The starting design was an antibody Fv, a heavy and a light variable domain, placed against aryl-sulfate sulfotransferase from Alphaproteobacteria (the sequence used may be one domain of that protein).

Target sequence: MIRKHSASLHGHRTSFSLEDEFWAELKAIATARAVPLAALISEIDDNRAPESNLSSALRIHVLSWLKNRS

Starting design: VH: QVQLVQSGAEVKKPGASVKVSCKASGYTFTDYSIHWVRQAPGQGLEWMGWIDPKIGTTNYAQKVQGRVTMTADTSTSTAYMDLRSLRSDDTAVYYCARYDADYGLDVWGQGTTVTVSS VL: DIVMTQTPLSLSVTPGQPASISCKSSQSLLLSDVNAYLYWYLQKPGQPPQLLIYEVSNRFSGVPDRFSGSGSGTDFTLKISRVEAEDVGIYYCMQLYQGRTTFGQGTKVEIK

Co-folded model of the target and the binder:
């Protein structure tokens, strides 16, 4: 199920949509790194390509993280 | 109902080791890290470290680095904290707590009293 | 490690009066404008700590609205608008910054 989320990034409210499965994996990444979920989302947003949207960057981050785990 | 249940009280002599267990129930154990926090009598809370039970990654507080090992058994949903070379100032209540990325340390165990005395 | 300093360390409050607890960090807890690395806990007598406030200002489930958190950077505050008997205990701030955490020394709140 896709859900709308919002986060405060650089003083602005930013909204994005993400499937429940990807949201759960982002939470798992933040847990594994012992960082708040808001902080992980901000890191991903800060490092995404300018032409990339946040939802896509979040999904790609999840994909990359899962592929790099042994 | 999410729950962390810890092993019972321990009395140890200086130089010995103690291993405290923390059994999780009511949630998927490998989705959350387990933090260990201790509290000496009449003192504040002191963070000791955490373990990610999925991959076994750990991070330890500087004060206990070299004396502590944190492990997890995913088959029993149980985290362990092993503290070696005990000293009298290790006398404390030891808590485990679940880390939730949304809320922080949201569920705490009941605490395990460890007394180190001659 | 980041040192968290709480003031006051002890607070005696007349029932129904406000209370305010300060927590200051030895370095800024802002990372890329994210103000989310500070938490408040209450430890009632004989109990483990319980979460009150997460990510600076959000009340955890079941926490009464007389509790509020605020602050940014190095300076953070927990306020209790009207202290009740059930609020007695030791209040701790906790930072979680870059995979490590520390607690403040605690503030004991009691009723006079």
């Amino acid at each position: 199920m896709i859900r709308k989320h919002s986060a405060s990034l650089h003083g602005h409210r930013t909204s994005f949509s993400l499937e429940d499965e990807f949201w759960a994996e982002l939470k798992a990444i933040a847990t594994a790194r012992a960082v708040p979920l808001a902080a992980l989302i901000s890191e991903i947003d800060d490092n995404r390509a300018p032409e990339s949207n946040l939802s896509s960057a979040l999904r790609i981050h999840v994909l990359s993280w899962l592929k790099n785990r042994s | 109902q999410v729950q962390l249940v810890q092993s019972g009280a321990e009395v140890k002599k200086p130089g010995a080791s103690v291993k405290v267990s923390c059994k999780a129930s009511g949630y998927t154990f490998t989705d959350y890290s387990i933090h260990w926090v201790r509290q000496a009598p009449g003192q504040g809370l002191e963070w000791m470290g955490w373990i990610d039970p999925k991959i076994g990654t750990t991070n330890y507080a500087q004060k206990v680095q070299g004396r502590v090992t944190m492990t997890a058994d995913t088959s029993t949903s149980t985290a362990y904290m092993d503290l070696r070379s005990l000293r009298s100032d290790d006398t404390a209540v030891y808590y485990c707590a679940r880390y939730d990325a949304d809320y922080g340390l949201d569920v705490w165990g009941q605490g395990t009293t460890v007394t180190v005395s001659s | 490690d980041i040192v968290m300093t709480q003031t006051p360390l002890s607070l005696s409050v007349t029932p129904g009066q406000p209370a305010s607890i300060s927590c200051k960090s030895s370095q800024s807890l802002l990372l890329s404008d994210v103000n989310a690395y500070l938490y408040w806990y209450l430890q009632k007598p004989g109990q483990p700590p319980q979460l009150l406030i997460y990510e600076v200002s959000n009340r955890f489930s079941g926490v009464p609205d007389r509790f509020s958190g605020s602050g940014s950077g190095t300076d953070f505050t927990l306020k209790i608008s009207r202290v009740e008997a059930e609020d007695v205990g030791i209040y701790y701030c906790m930072q979680l910054y870059q995979g490590r955490t520390t607690f403040g020394q605690g503030t004991k709140v009691e009723i006079k």

Binding was never measured, so every structure and outcome described here is a computed prediction. Residues are numbered sequentially along each chain, not by an antibody scheme, and those not marked heavy or light belong to the target.

The Fv sat across a short target loop, A34 to P36, and the helices on either side. In CDR-H3, heavy Y99 and heavy A101 hydrogen-bonded to the backbone of V35 and L37, respectively, while heavy D100 and heavy D102 formed salt bridges with K27. Heavy W50 lay against A34. CDR-L1 covered P36 and A39 and reached across to H10 and D46. Each step introduced mutations into the best design so far, called the parent sequence, and was judged against it.

Step 1, heavy D52→V/A101→W, gave a predicted loss. Heavy D52 in CDR-H2 had only grazed A32 and R69, whereas heavy A101 had rested against A30 while its backbone bonded to that of L37. The variant could not be placed reliably on the target, so its contacts were unknown. A backbone hydrogen bond holds two chains close together, and tryptophan may have been too large for the space between them, although the valine could also have contributed.

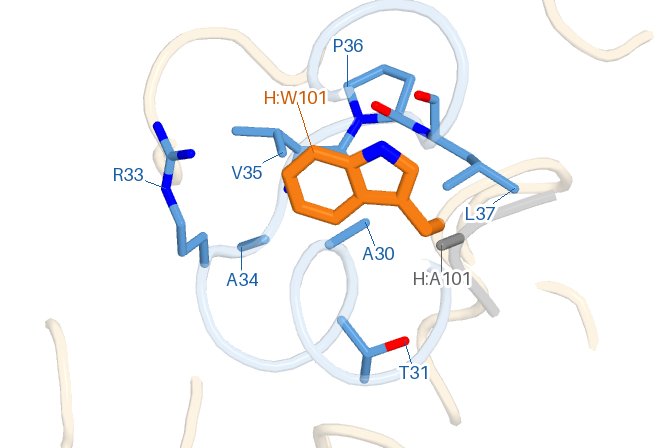
Heavy A101→W is overlaid on the parent's pose near A30, T31 and L37, with the old side chain gray, the new one orange and target residues blue. Dashes in these pictures mark polar contacts in a single prediction; the text counts only contacts that most of the models share.

In step 2, heavy K54→Y also brought a predicted loss. This CDR-H2 lysine had been near R69, and removing a positive charge from beside another would ordinarily be expected to help. Yet the tyrosine variant had no dependable modelled position, and the known contacts did not explain the result.

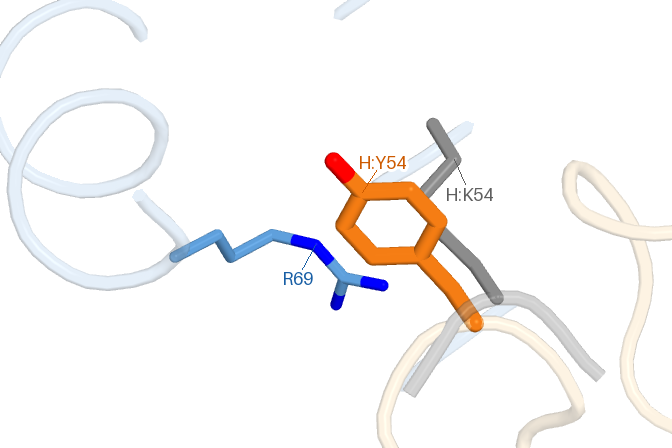
Heavy K54→Y is shown beside target R69.

Step 3 combined heavy D31→G with light S32→A/E55→Y, for a predicted loss. Light S32 in CDR-L1 had hydrogen-bonded to D46 and alanine lacks its hydroxyl. The other residues had been marginal, with heavy D31 in CDR-H1 brushing T31 and light E55 in CDR-L2 skirting P36 to A38. Loss of the serine's bond was a plausible cause, but the new arrangement was uncertain and the mutations were not separated.

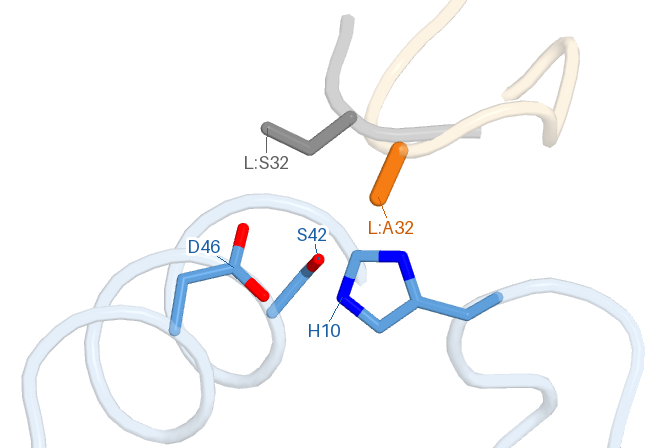
Light S32→A is superimposed on the parent's pose with H10, S42 and D46.

Heavy D102→Y and light L96→Y, made together in step 4, produced a predicted loss. The heavy mutation removed a carboxylate that had paired with K27. The light mutation put a larger ring in CDR-L3, where leucine had lightly met A34 and P36. Either the missing charge or the added bulk might have mattered, and no trustworthy complex emerged to distinguish them.

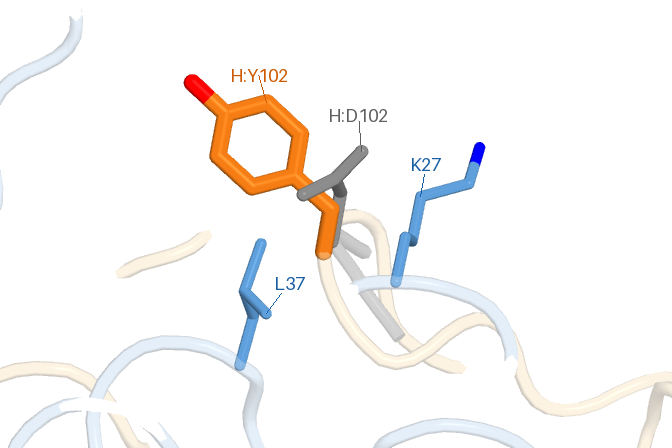
Heavy D102→Y appears with target K27 and L37.

For step 5, heavy W50→L was paired with light Y37→L, and the result was a predicted loss. Both aromatic residues had lain along the central loop, heavy W50 against A34 and light Y37 against P36 and the nearby A39. Broad rings can cover such small nonpolar residues well, and leucine probably offered too little surface in their place. This remained an inference, because the variant's placement was unresolved.

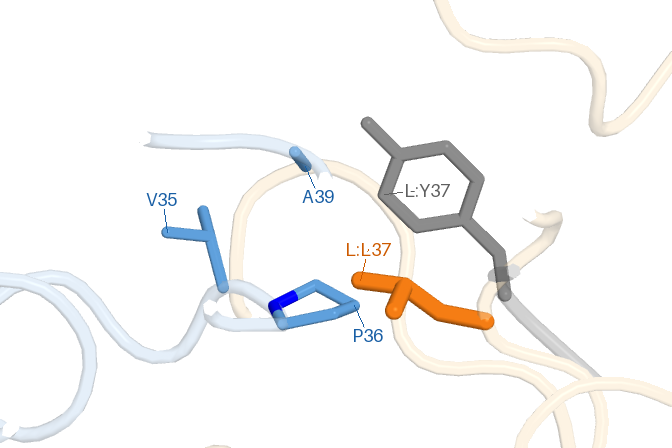
Light Y37→L is laid onto the parent's pose beside V35, P36 and A39.

Step 6 tested heavy A101→M alone and returned a predicted loss. Alanine had fitted against A30 beside the backbone bond to L37, but with methionine the Fv no longer had a well-defined position. Since both side chains are nonpolar, the result suggested that length or shape was the difficulty at this closely held site.

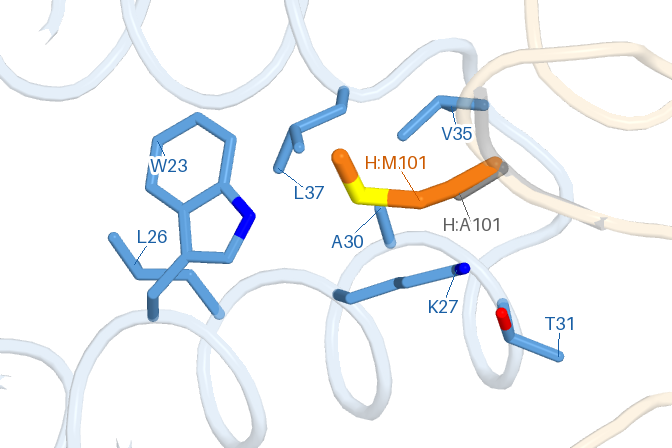
Heavy A101→M is overlaid on the parent's pose among W23, K27, A30 and L37.

In step 7, heavy D31→E with light S32→A/Y39→D led to a predicted loss. Heavy D31 had made only passing contact with T31. As in step 3, the serine that bonded to D46 was removed, and light Y39, at the edge of P36, became an acid next to a nonpolar ring. Either light mutation could have been costly, though the model was too uncertain to show new contacts. The starting design remained the parent sequence.

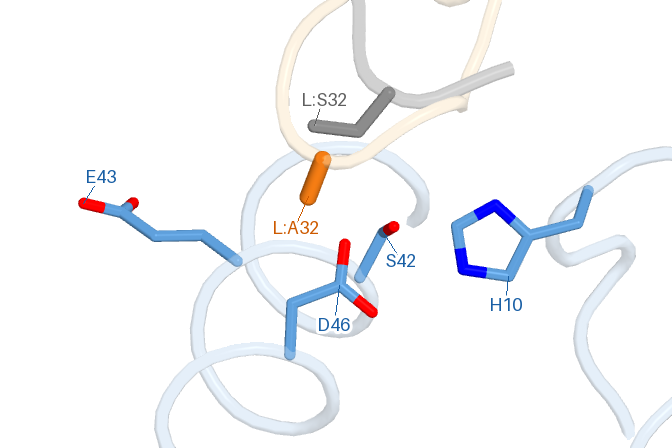
Light S32→A is shown with H10, S42, E43 and D46.

Step 8, light A36→Y, gave a large predicted gain. The alanine in CDR-L1 had scarcely reached P36. Tyrosine extended along the helix over A38, A39 and S42, and formed hydrogen bonds with S42 and the backbone of S8. Its chemistry seemed well matched to this patch, where small side chains left room for a ring and polar groups were within reach of a hydroxyl.

The surrounding interface adjusted as well. Light L31 settled against A39 and E43, and light V34 against H10. Heavy K54 was no longer close to R69, while heavy Y99 and heavy A101 gave up their packing against T31 and A30, respectively. Light Y36 was carried forward in the new parent sequence.

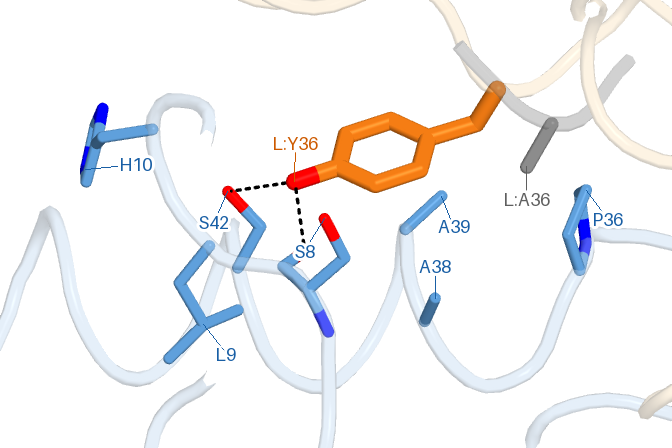
Light A36→Y is shown with S8, P36, A38, A39 and S42.

Heavy W50→P, in step 9, caused a large predicted loss. The tryptophan had covered A34, whereas proline kept no consistent contact with the target. Proline also restricts the backbone and lacks an amide hydrogen, so it may have disturbed the base of CDR-H2. Together with step 5, this pointed to a need for a broad side chain here.

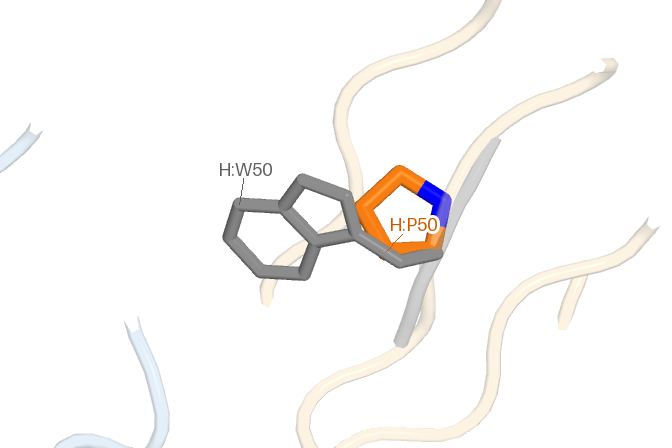
Heavy W50→P is shown with the parent laid onto the new pose and no target residue near enough to draw.

Step 10 introduced heavy S33→N/Y99→F/A101→M, and a large predicted loss followed. Heavy S33 had been in faint contact with T31, while heavy Y99 and heavy A101 had bonded to the target backbone at V35 and L37. The variant could not be positioned with any certainty. Phenylalanine lacks the hydroxyl of tyrosine, and the methionine had already been unfavorable alone, so both were reasonable suspects, but their shares could not be assigned.

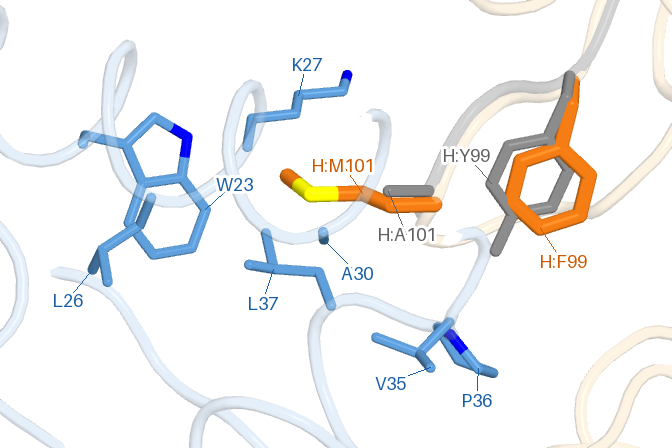
Heavy Y99→F/A101→M is superimposed on the parent's pose near K27, A30, V35 and L37.

With light G99→N, step 11 registered a large predicted loss. Glycine and asparagine alike only skimmed R33 and A34, and light Y36 even added contact with P36. The contacts therefore did not account for the loss. One possibility was that CDR-L3 depended on a backbone conformation that glycine adopts more easily.

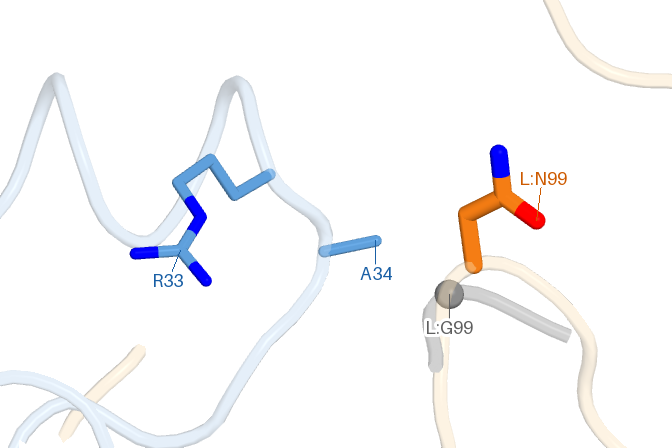
Light G99→N appears beside target R33 and A34.

Step 12 joined heavy S33→L/D52→Y to light Q98→G and yielded a large predicted gain. The serine and aspartate had hovered at the edge of the helix around T31. In their place, heavy L33 pressed against T31 and A34, and heavy Y52 covered T31 and A32. This part of the target presents mostly methyl groups, which probably suited larger, more hydrophobic partners. Light position 98 had no lasting target contact before or after, although an indirect effect could not be excluded. All three mutations passed into the parent sequence.

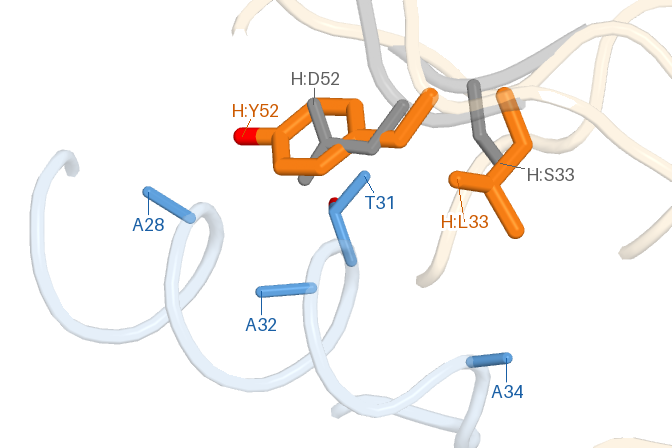
Heavy S33→L/D52→Y is shown with A28, T31, A32 and A34.

In step 13, heavy Y32→K resulted in a large predicted loss. The CDR-H1 tyrosine had made only glancing contact with K27 and T31. Lysine held no stable contact, and the Fv adopted a different pose. Repulsion from K27, or removal of a ring that supported the neighboring loops, might explain why a seemingly peripheral residue mattered so much.

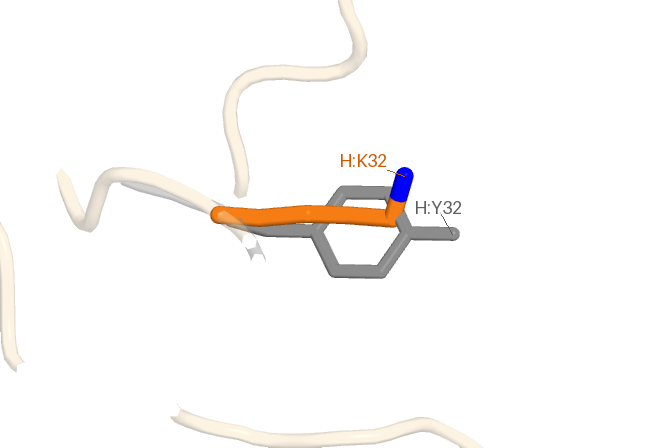
Heavy Y32→K is shown with the parent overlaid on the new pose, where no target residue lies close enough to appear.

The mutations of step 14, heavy D31→T/A101→Q/D102→Y, amounted to a large predicted loss. Heavy position 31 stayed on the fringe of T31. The glutamine kept the packing and backbone bond at L37, and added contact with K27 and a hydrogen bond to T31. However, heavy Y102 lay against L37 instead of pairing with K27, and heavy D100 also lost its salt bridge. The new contacts apparently could not make up for leaving K27 without an acidic partner, a reading consistent with step 4.

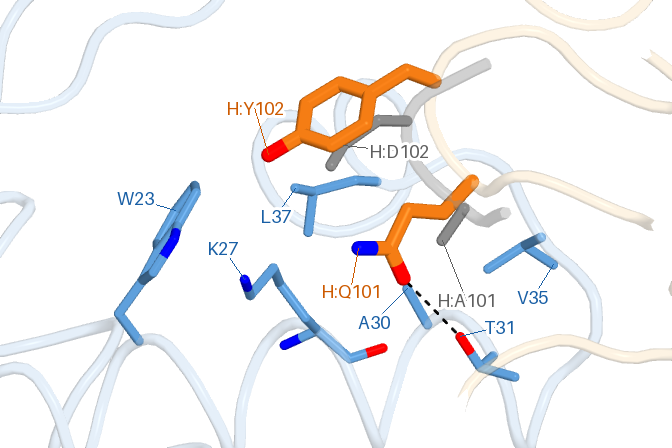
Heavy A101→Q/D102→Y is shown among K27, A30, T31 and L37.

Step 15, light D33→N, left the prediction essentially unchanged. The aspartate had hydrogen-bonded to H10 in the parent sequence, while asparagine made no persistent contact. That bond thus appeared to contribute little, as is common when water can readily replace a polar partner. The mutation was not kept.

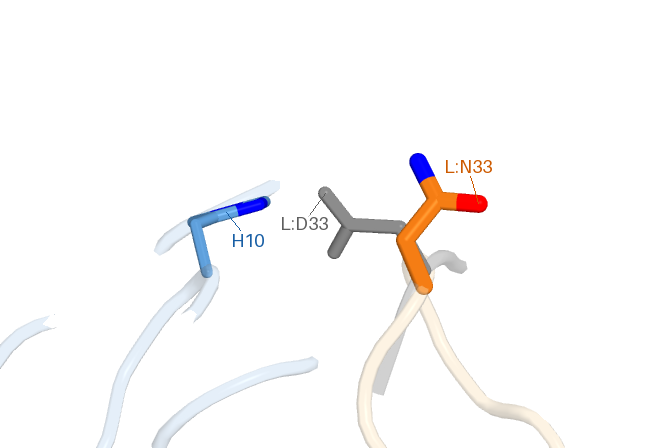
Light D33→N is shown next to target H10.

Step 16 combined heavy A101→V with light S32→N and gave a predicted gain. Valine preserved the packing and backbone bond at L37 while also nestling against K27, A30 and T31. Its compact, branched shape may have filled a space that suited longer side chains poorly. Light S32 had by this stage only grazed H10 and D46, but asparagine lay against both and hydrogen-bonded to the side chain and backbone of S42.

Elsewhere, heavy Y99 gained packing against V35, light D33 lost its bond to H10, and heavy D100 lost its salt bridge. Unlike in step 14, heavy D102 remained paired with K27. Neither mutation was tested alone, and both were retained.

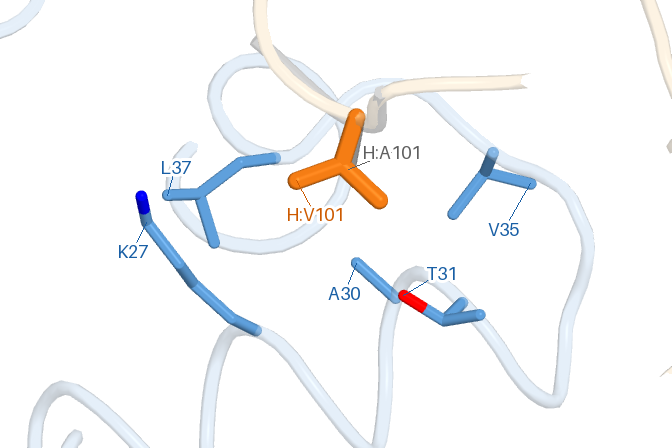
Heavy A101→V is shown with K27, A30, T31, V35 and L37.

The product of step 16 was the best design overall, with a confidently modelled interface and a large predicted gain over the start. It carried heavy S33→L/D52→Y/A101→V and light S32→N/A36→Y/Q98→G.

Final design: VH: QVQLVQSGAEVKKPGASVKVSCKASGYTFTDYLIHWVRQAPGQGLEWMGWIYPKIGTTNYAQKVQGRVTMTADTSTSTAYMDLRSLRSDDTAVYYCARYDVDYGLDVWGQGTTVTVSS VL: DIVMTQTPLSLSVTPGQPASISCKSSQSLLLNDVNYYLYWYLQKPGQPPQLLIYEVSNRFSGVPDRFSGSGSGTDFTLKISRVEAEDVGIYYCMQLYGGRTTFGQGTKVEIK

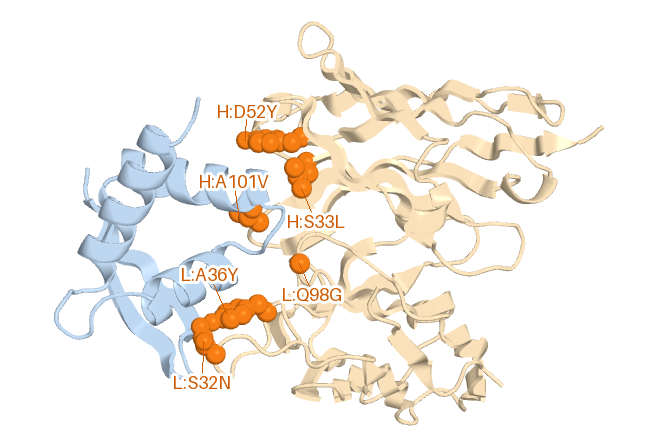
The whole final complex is shown with the target pale blue, the binder pale orange and the side chains that differ from the start as orange spheres.

Against this target, the predictions favored covering the small residues from T31 to A39 with aromatic and other hydrophobic side chains. Heavy L33, heavy W50 and heavy Y52 did so around T31, A32 and A34, while light Y37 and light L96 met P36 and light L31 met A39. The clearest single improvement was tyrosine at light 36, which combined packing along the helix with hydrogen bonds to S8 and S42. The favored design also had an amide at light 32 to engage S42, a tyrosine at heavy 99 to bond to the V35 backbone, a compact nonpolar residue at heavy 101 beside L37, and an acid at heavy 102 facing K27.

The predictions disfavored long or bulky residues at heavy 101, combinations that removed heavy D102 or put alanine at light 32, and smaller replacements for the rings over the central loop. They also argued against lysine at heavy 32, tyrosine at heavy 54 and asparagine at light 99, positions where the contacts alone would have given little warning.